Client: Which surface of the target does this binder cover?

Consultant: A patch of loops and helical turns, where proline, threonine, histidine and tryptophan side chains lie among charged neighbours. It belongs to an Actinomycetes protein, Activator of Hsp90 ATPase homologue 1/2-like C-terminal domain-containing protein.

Client: The target sequence is MIETASTSVTHSVDVAAPAEHVFDVFTGQMNTWWDPTHHLLPGTVEMLVEPFVGGAITDVAADGSRCTWARVLAFDPPTHFAFSWNINLRWEIETDSERCSEVHVSFEATSETSTRVVLEHRHLDRHGEGWESMHDAVGGPDGWVRGLTRFAQTAARS

The starting 90-residue minibinder is MKKGLEKYSPQVQAVYLQLLENLKNLDEEEQKQFFKIIREYKDTQDFDGLMDKAKKLKSKHKISPFMIKHIARFYADDPEFRKKVEEILQ

Co-folded model of the target and the binder:
């Protein structure tokens, strides 16, 4: 019997901060927690998230070079943020929206001072033949696990 | 000393140094597997082959594809980075 491979990756972290703050850090301060070695554009100094459906997520380097690697699919503060993963299996920009996976992030207040963040990277099979390599990359220890650990540390109150 | 880094922006310098640190944190077997792949890329300029081989590494979950691209590119193009990488193996 052959099992069908999962086409999604899910990871969660608990953050010791209110949901509105946690959402704001995730979406509005992405450059403070994103791993600097995890950019298609090396030397990124700024990450710009346009806070509306259809908005771009763009990395900007000091020399003015830009790389738009995502489009906002949902922007529902403070509970839900989603974007397309416009990165292909060669780790270059994907221009065909039908070949982009999706990242969905929910922010669930667990108290007035704590939030559970659940990230689901969906539809990884849209990347086409060989998509399992993207699944394994984003689902491995250097993928969203590391990214969300960095995020939780940044968003937690001192 | 930051020899060989002054030609890069502070942000690229930070990436450069973090890539070296990530390589140092791999165990010896992982380092050998990784260096074989990036040396082959330098000799062949075959990026598709690089990424195909990288996805088969036992350490593939410890170094992201972003970092693999940057390490291979720096290794091929920057003699000082290449020297520092080879010192890690020694």
């Amino acid at each position: 019997m052959i099992e069908t491979a999962s086409t999604s990756v899910t990871h969660s972290v608990d953050v010791a901060a209110p949901a509105e703050h946690v959402f704001d850090v995730f979406t509005g301060q992405m450059n403070t927690w994103w791993d600097p070695t995890h950019h298609l554009l090396p030397g990124t100094v700024e990450m710009l998230v346009e806070p509306f459906v259809g908005g771009a997520i763009t990395d900007v380097a000091a020399d003015g070079s830009r790389c738009t690697w995502a489009r906002v699919l949902a922007f529902d503060p403070p509970t839900h943020f989603a974007f397309s993963w416009n990165i292909n299996l060669r780790w270059e920009i994907e221009t065909d929206s039908e070949r982009c996976s999706e990242v969905h992030v929910s922010f669930e207040a667990t108290s007035e001072t704590s939030t559970r963040v659940v990230l689901e990277h969906r539809h990884l099979d849209r990347h086409g033949e060989g998509w399992e390599s993207m699944h394994d990359a984003v689902g491995g220890p250097d993928g969203w696990v590391r990214g969300l650990t960095r995020f939780a540390q940044t968003a937690a109150r001192s | 000393m930051k020899k060989g880094l002054e030609k890069y922006s502070p942000q690229v310098q930070a990436v450069y140094l973090q890539l070296l640190e990530n390589l140092k944190n791999l165990d010896e077997e992982e380092q050998k597997q990784f260096f074989k792949i990036i040396r082959e890329y330098k000799d062949t300029q075959d990026f598709d082959g690089l990424m195909d081989k990288a996805k088969k590494l036992k350490s593939k979950h410890k170094i992201s594809p972003f970092m693999i691209k940057h390490i291979a590119r720096f290794y091929a193009d920057d003699p000082e980075f290449r020297k520092k990488v080879e010192e890690i193996l020694q």

Consultant: Every structure and binding effect here is computed, not measured.

Client: Round 1 makes the binder mutations N22A and M67S. What happens?

Consultant: N22 has no stable target contact, while M67, in helix 4, rests against target T37 and H38. The pair is predicted to improve binding and becomes the running best. S67 hydrogen-bonds to the T37 backbone and the binder shifts position, but neither mutation can take sole credit.

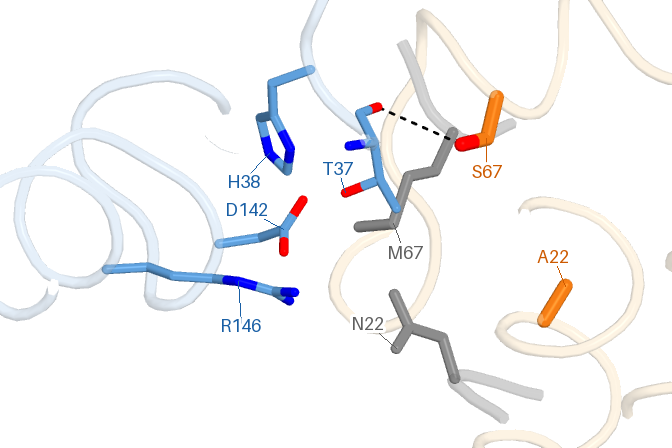
M67S and N22A, old side chains gray and new ones orange, with target T37 and H38 in blue. Dashes in these pictures mark polar contacts in a single prediction; the discussion ignores those that don't recur across predictions.

Client: Round 2 tries P10E in helix 1, where the proline grazes target G43 and A62.

Consultant: It comes out behind in the prediction. No reliable pose emerges, so the cause is unclear.

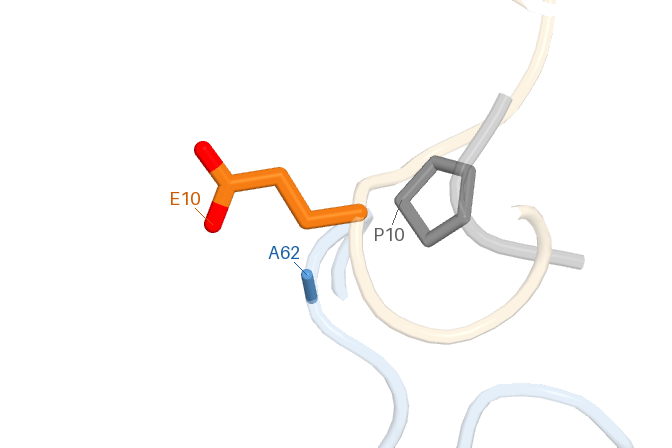
P10E laid onto the earlier pose, near target A62.

Client: What about D52P in round 3? This helix 3 aspartate has no lasting target contact.

Consultant: A large predicted loss, with the binder's placement uncertain. Proline lacks a backbone NH and probably disrupts the helix.

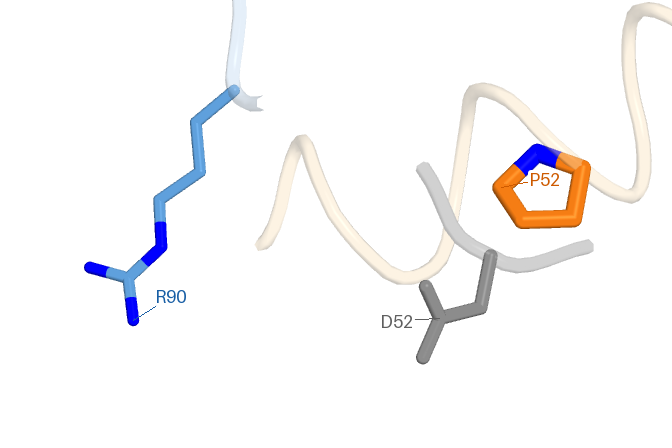
D52P, shown with target R90.

Client: Round 4 combines V15I in helix 1 with H70N in helix 4. Both old residues touch target P42, and H70 hydrogen-bonds to the target's L40 backbone.

Consultant: Predicted affinity is essentially unchanged, so neither is kept. I15 still meets P42, while N70 only brushes L40 and P42.

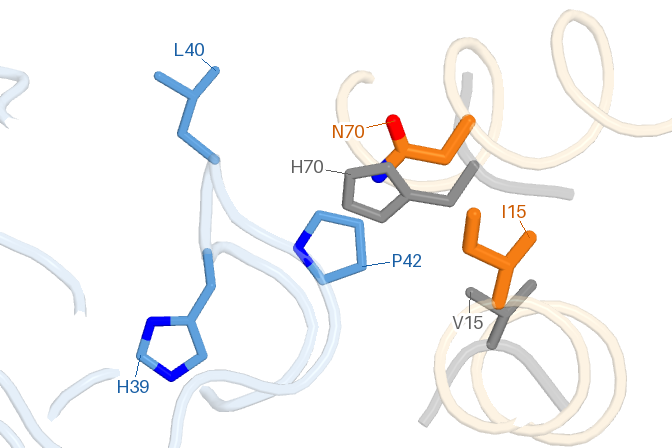
V15I and H70N beside target H39, L40 and P42.

Client: Round 5 is K69W. This helix 4 lysine hydrogen-bonds to the backbone of target W91.

Consultant: Predicted affinity falls sharply, and no convincing complex forms. A bulky indole may be unable to fit there or to replace that bond.

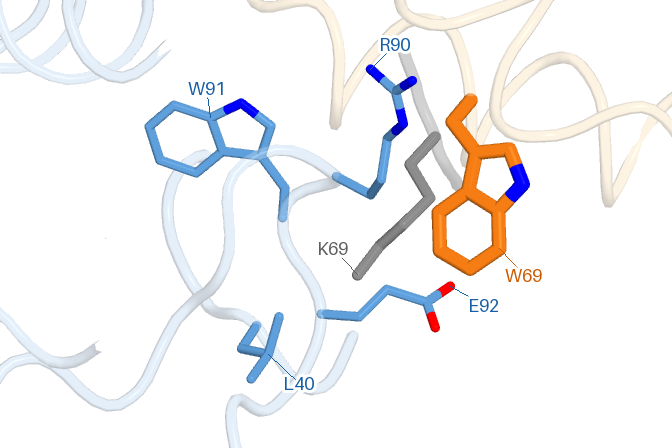
K69W overlaid on the earlier pose, with target L40, W91 and E92.

Client: And Q11L with D48E, in round 6?

Consultant: Binder Q11 touches target P42 and hydrogen-bonds to D63 and S65; binder D48 just reaches target R90. The variant is far inferior by the score and has no dependable pose. Leucine cannot make those side-chain bonds, a plausible cause, though D48E may contribute.

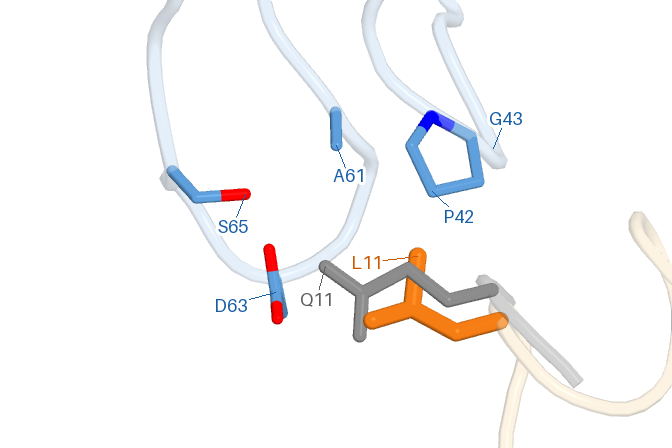
Q11L near target P42, D63 and S65.

Client: Round 7 brings D48Q and M51Y in helix 3, plus I63H in a loop. The old residues skim target R90, W91 and D142, respectively.

Consultant: Together they are predicted to impair binding severely. Without a trustworthy pose, the contacts offer no explanation.

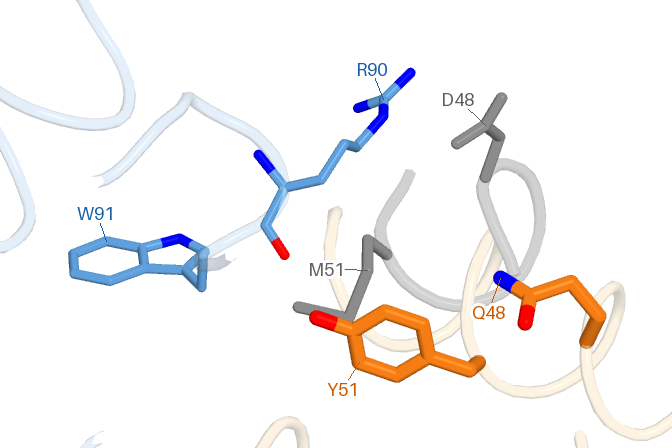
M51Y and D48Q placed on the earlier pose, by target R90 and W91.

Client: Round 8 takes H70N alone, again replacing the histidine that meets target P42 and the L40 backbone.

Consultant: A predicted gain, and it joins the running best. N70 stays against P42 and bonds to the target's H39 backbone instead, while binder F66 reaches target W85. The smaller amide may suit this loop better, and V15I apparently cancels that benefit in round 4.

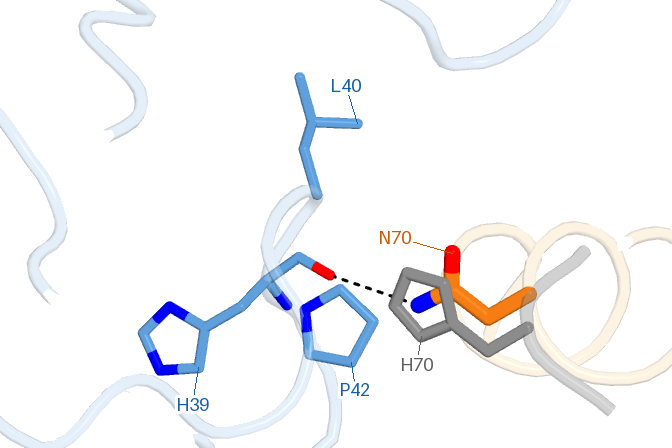
H70N next to target H39, L40 and P42.

Client: Round 9 pairs P65L and K69L in helix 4. Both old residues lie against target W91, and the lysine bonds to its backbone.

Consultant: This comes out far behind in the prediction, with no clear placement. Losing the lysine's bond would fit round 5 too, but the proline may also matter.

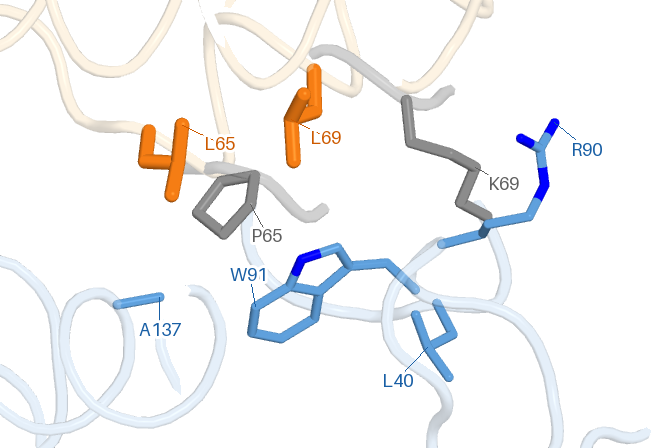
P65L and K69L around target L40, W91 and A137.

Client: How does round 10 fare, with F66V, S67R and K84M?

Consultant: Binder F66 nestles among target H38, H39, L40, W85, I87 and W91. S67 bonds to the target's T37 backbone, and K84, in helix 5, has no steady partner on the target. Predicted affinity rises, and all three carry forward. V66 retains H38 and W91. R67 keeps the backbone bond, adds another to T37, touches H38 and forms salt bridges with target D35 and D142, though near the like-charged R146. Those bridges could help, but this round isolates nothing.

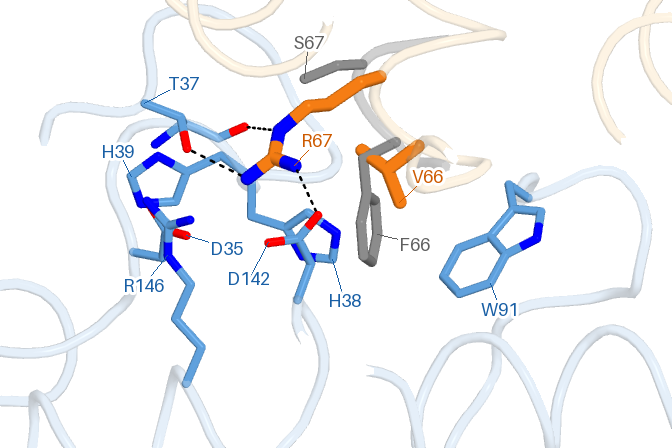
F66V and S67R with target D35, T37, H38, W91, D142 and R146.

Client: Round 11 tries M51F and R67S. M51 now has no persistent target contact, and R67 holds that polar network.

Consultant: The pair is inferior by the score. F51 gains target R90 and W91, but S67 keeps only the T37 backbone bond. Serine may cover too little surface, or the new ring may fit poorly.

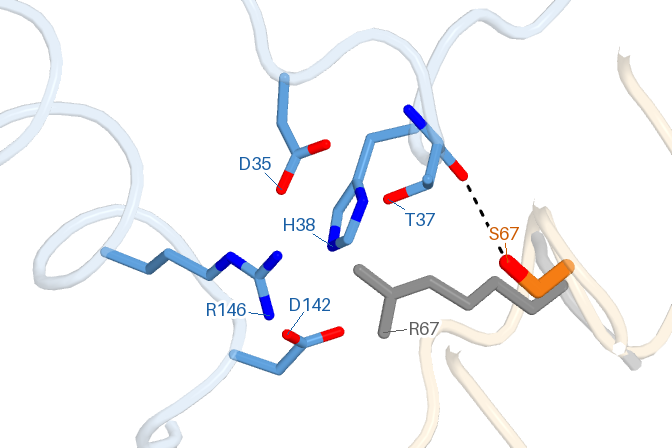
R67S facing target D35, T37 and D142.

Client: What of E21D, F47V and D48N in round 12?

Consultant: Binder E21 touches target T37 and pairs with R146, close to the like-charged D142. Binder F47 leans on target R90, which forms a salt bridge with D48. The result is a large predicted loss. V47 still meets R90, but both salt bridges vanish, as does binder R67's to D142. Weaker charge pairing is a possible reason, though the missing ring could also count.

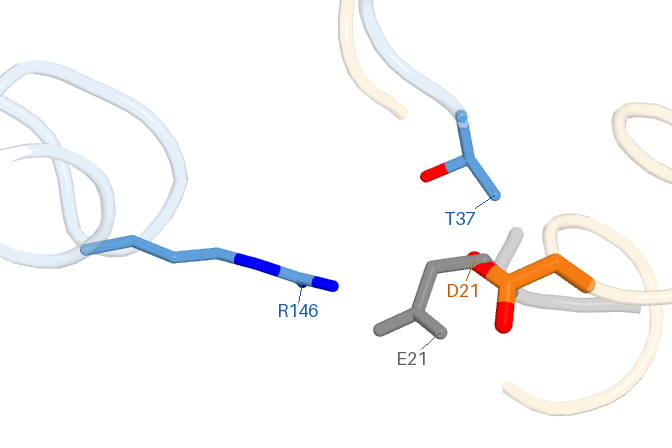
E21D near target T37 and R146.

Client: Round 13 is R67L. The arginine engages target D35, T37, H38 and D142, with R146 nearby.

Consultant: Leucine comes out ahead in the prediction and enters the running best. It simply rests on T37, while helix 1 adjusts: Q11 meets target P42, and Q18 bonds to the target's P36 backbone. Arginine's bridges perhaps fail to repay the cost of shedding water beside another positive charge.

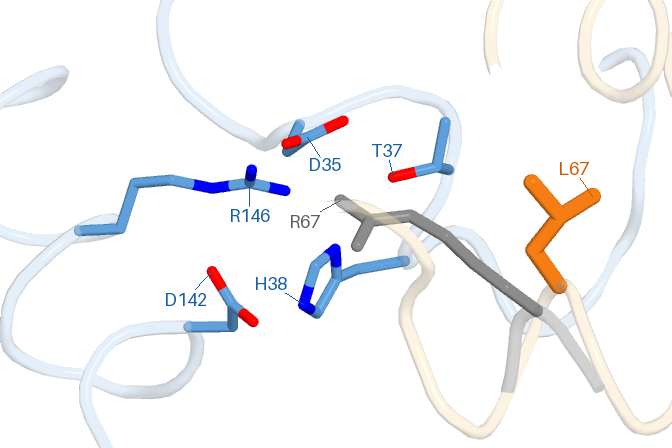
R67L with target T37, H38, D142 and R146.

Client: Round 14 makes F47D, replacing the helix 3 ring that lies against target R90.

Consultant: Predicted affinity drops steeply, leaving no credible pose. Although aspartate could in principle pair with arginine, the ring probably supplies packing that the interface or the binder's own fold needs.

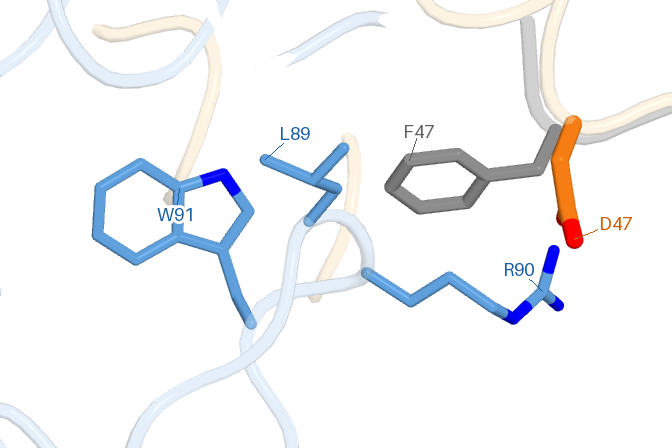
F47D superimposed on the earlier pose, by target L89, R90 and W91.

Client: Round 15 tries V66F. The valine currently touches target H38, L40 and W91.

Consultant: It is predicted to impair binding. Phenylalanine adds target H39 and I87, yet binder Q11 loses P42, and Q18 loses P36 and T37. The larger ring may unseat helix 1, so touching more residues need not help.

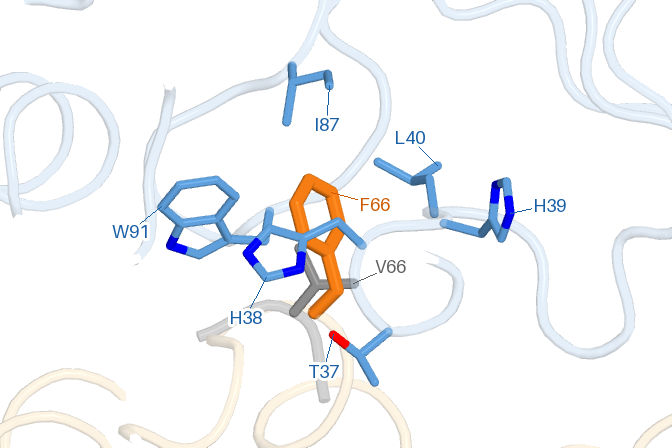
V66F among target H38, H39, L40, I87 and W91.

Client: Round 16 couples V66F with L67S, changing that same valine and the leucine on target T37.

Consultant: A predicted loss. F66 makes its broader contacts and S67 bonds to the T37 backbone, but binder Q18 again loses its bond to target P36. Phenylalanine may be enough to explain this, leaving serine's share uncertain.

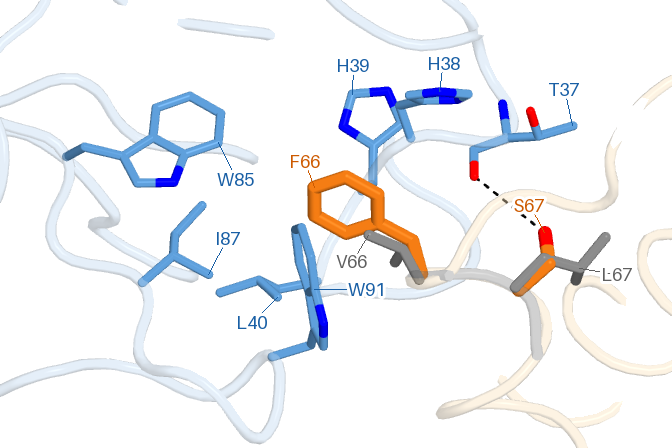
V66F and L67S beside target T37, H38, L40 and W91.

Client: Which design is best overall?

Consultant: The one from round 13, far superior to the start by the score, with a confidently modelled interface. It carries N22A, F66V, M67L, H70N and K84M, though the mutations at 22 and 84 are never tested alone.

Its sequence is MKKGLEKYSPQVQAVYLQLLEALKNLDEEEQKQFFKIIREYKDTQDFDGLMDKAKKLKSKHKISPVLIKNIARFYADDPEFRKMVEEILQ

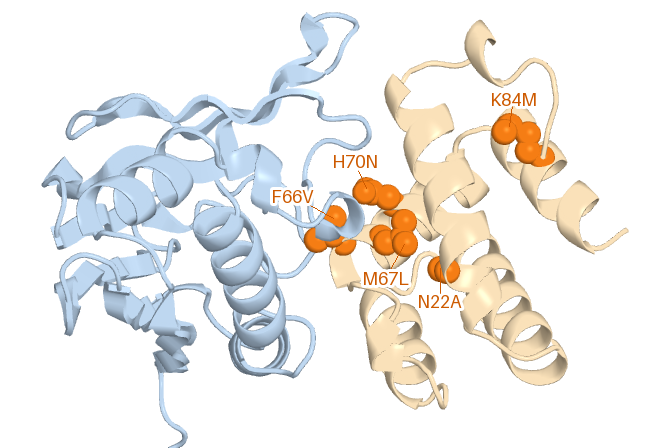
The whole final complex, target pale blue and binder pale orange, with side chains that differ from the start as orange spheres.

Client: So what does this target want from a binder?

Consultant: The predictions favor aliphatic side chains at the heart of helix 4's contact: valine at 66 against target H38, L40 and W91, and leucine at 67 on T37. Around them, they favor asparagine at 70 by target P42, retaining P65 and K69 at target W91, and the ring of F47 against target R90. Binder Q11, A14 and V15 also cover P42, while the polar Q18 and S64 bond to the target backbone at P36 and T37.

They disfavor phenylalanine at 66, tryptophan at 69, acidic residues at 10 or 47, and proline at 52 in helix 3. At 67, simple nonpolar packing is predicted to serve better than arginine's salt bridges.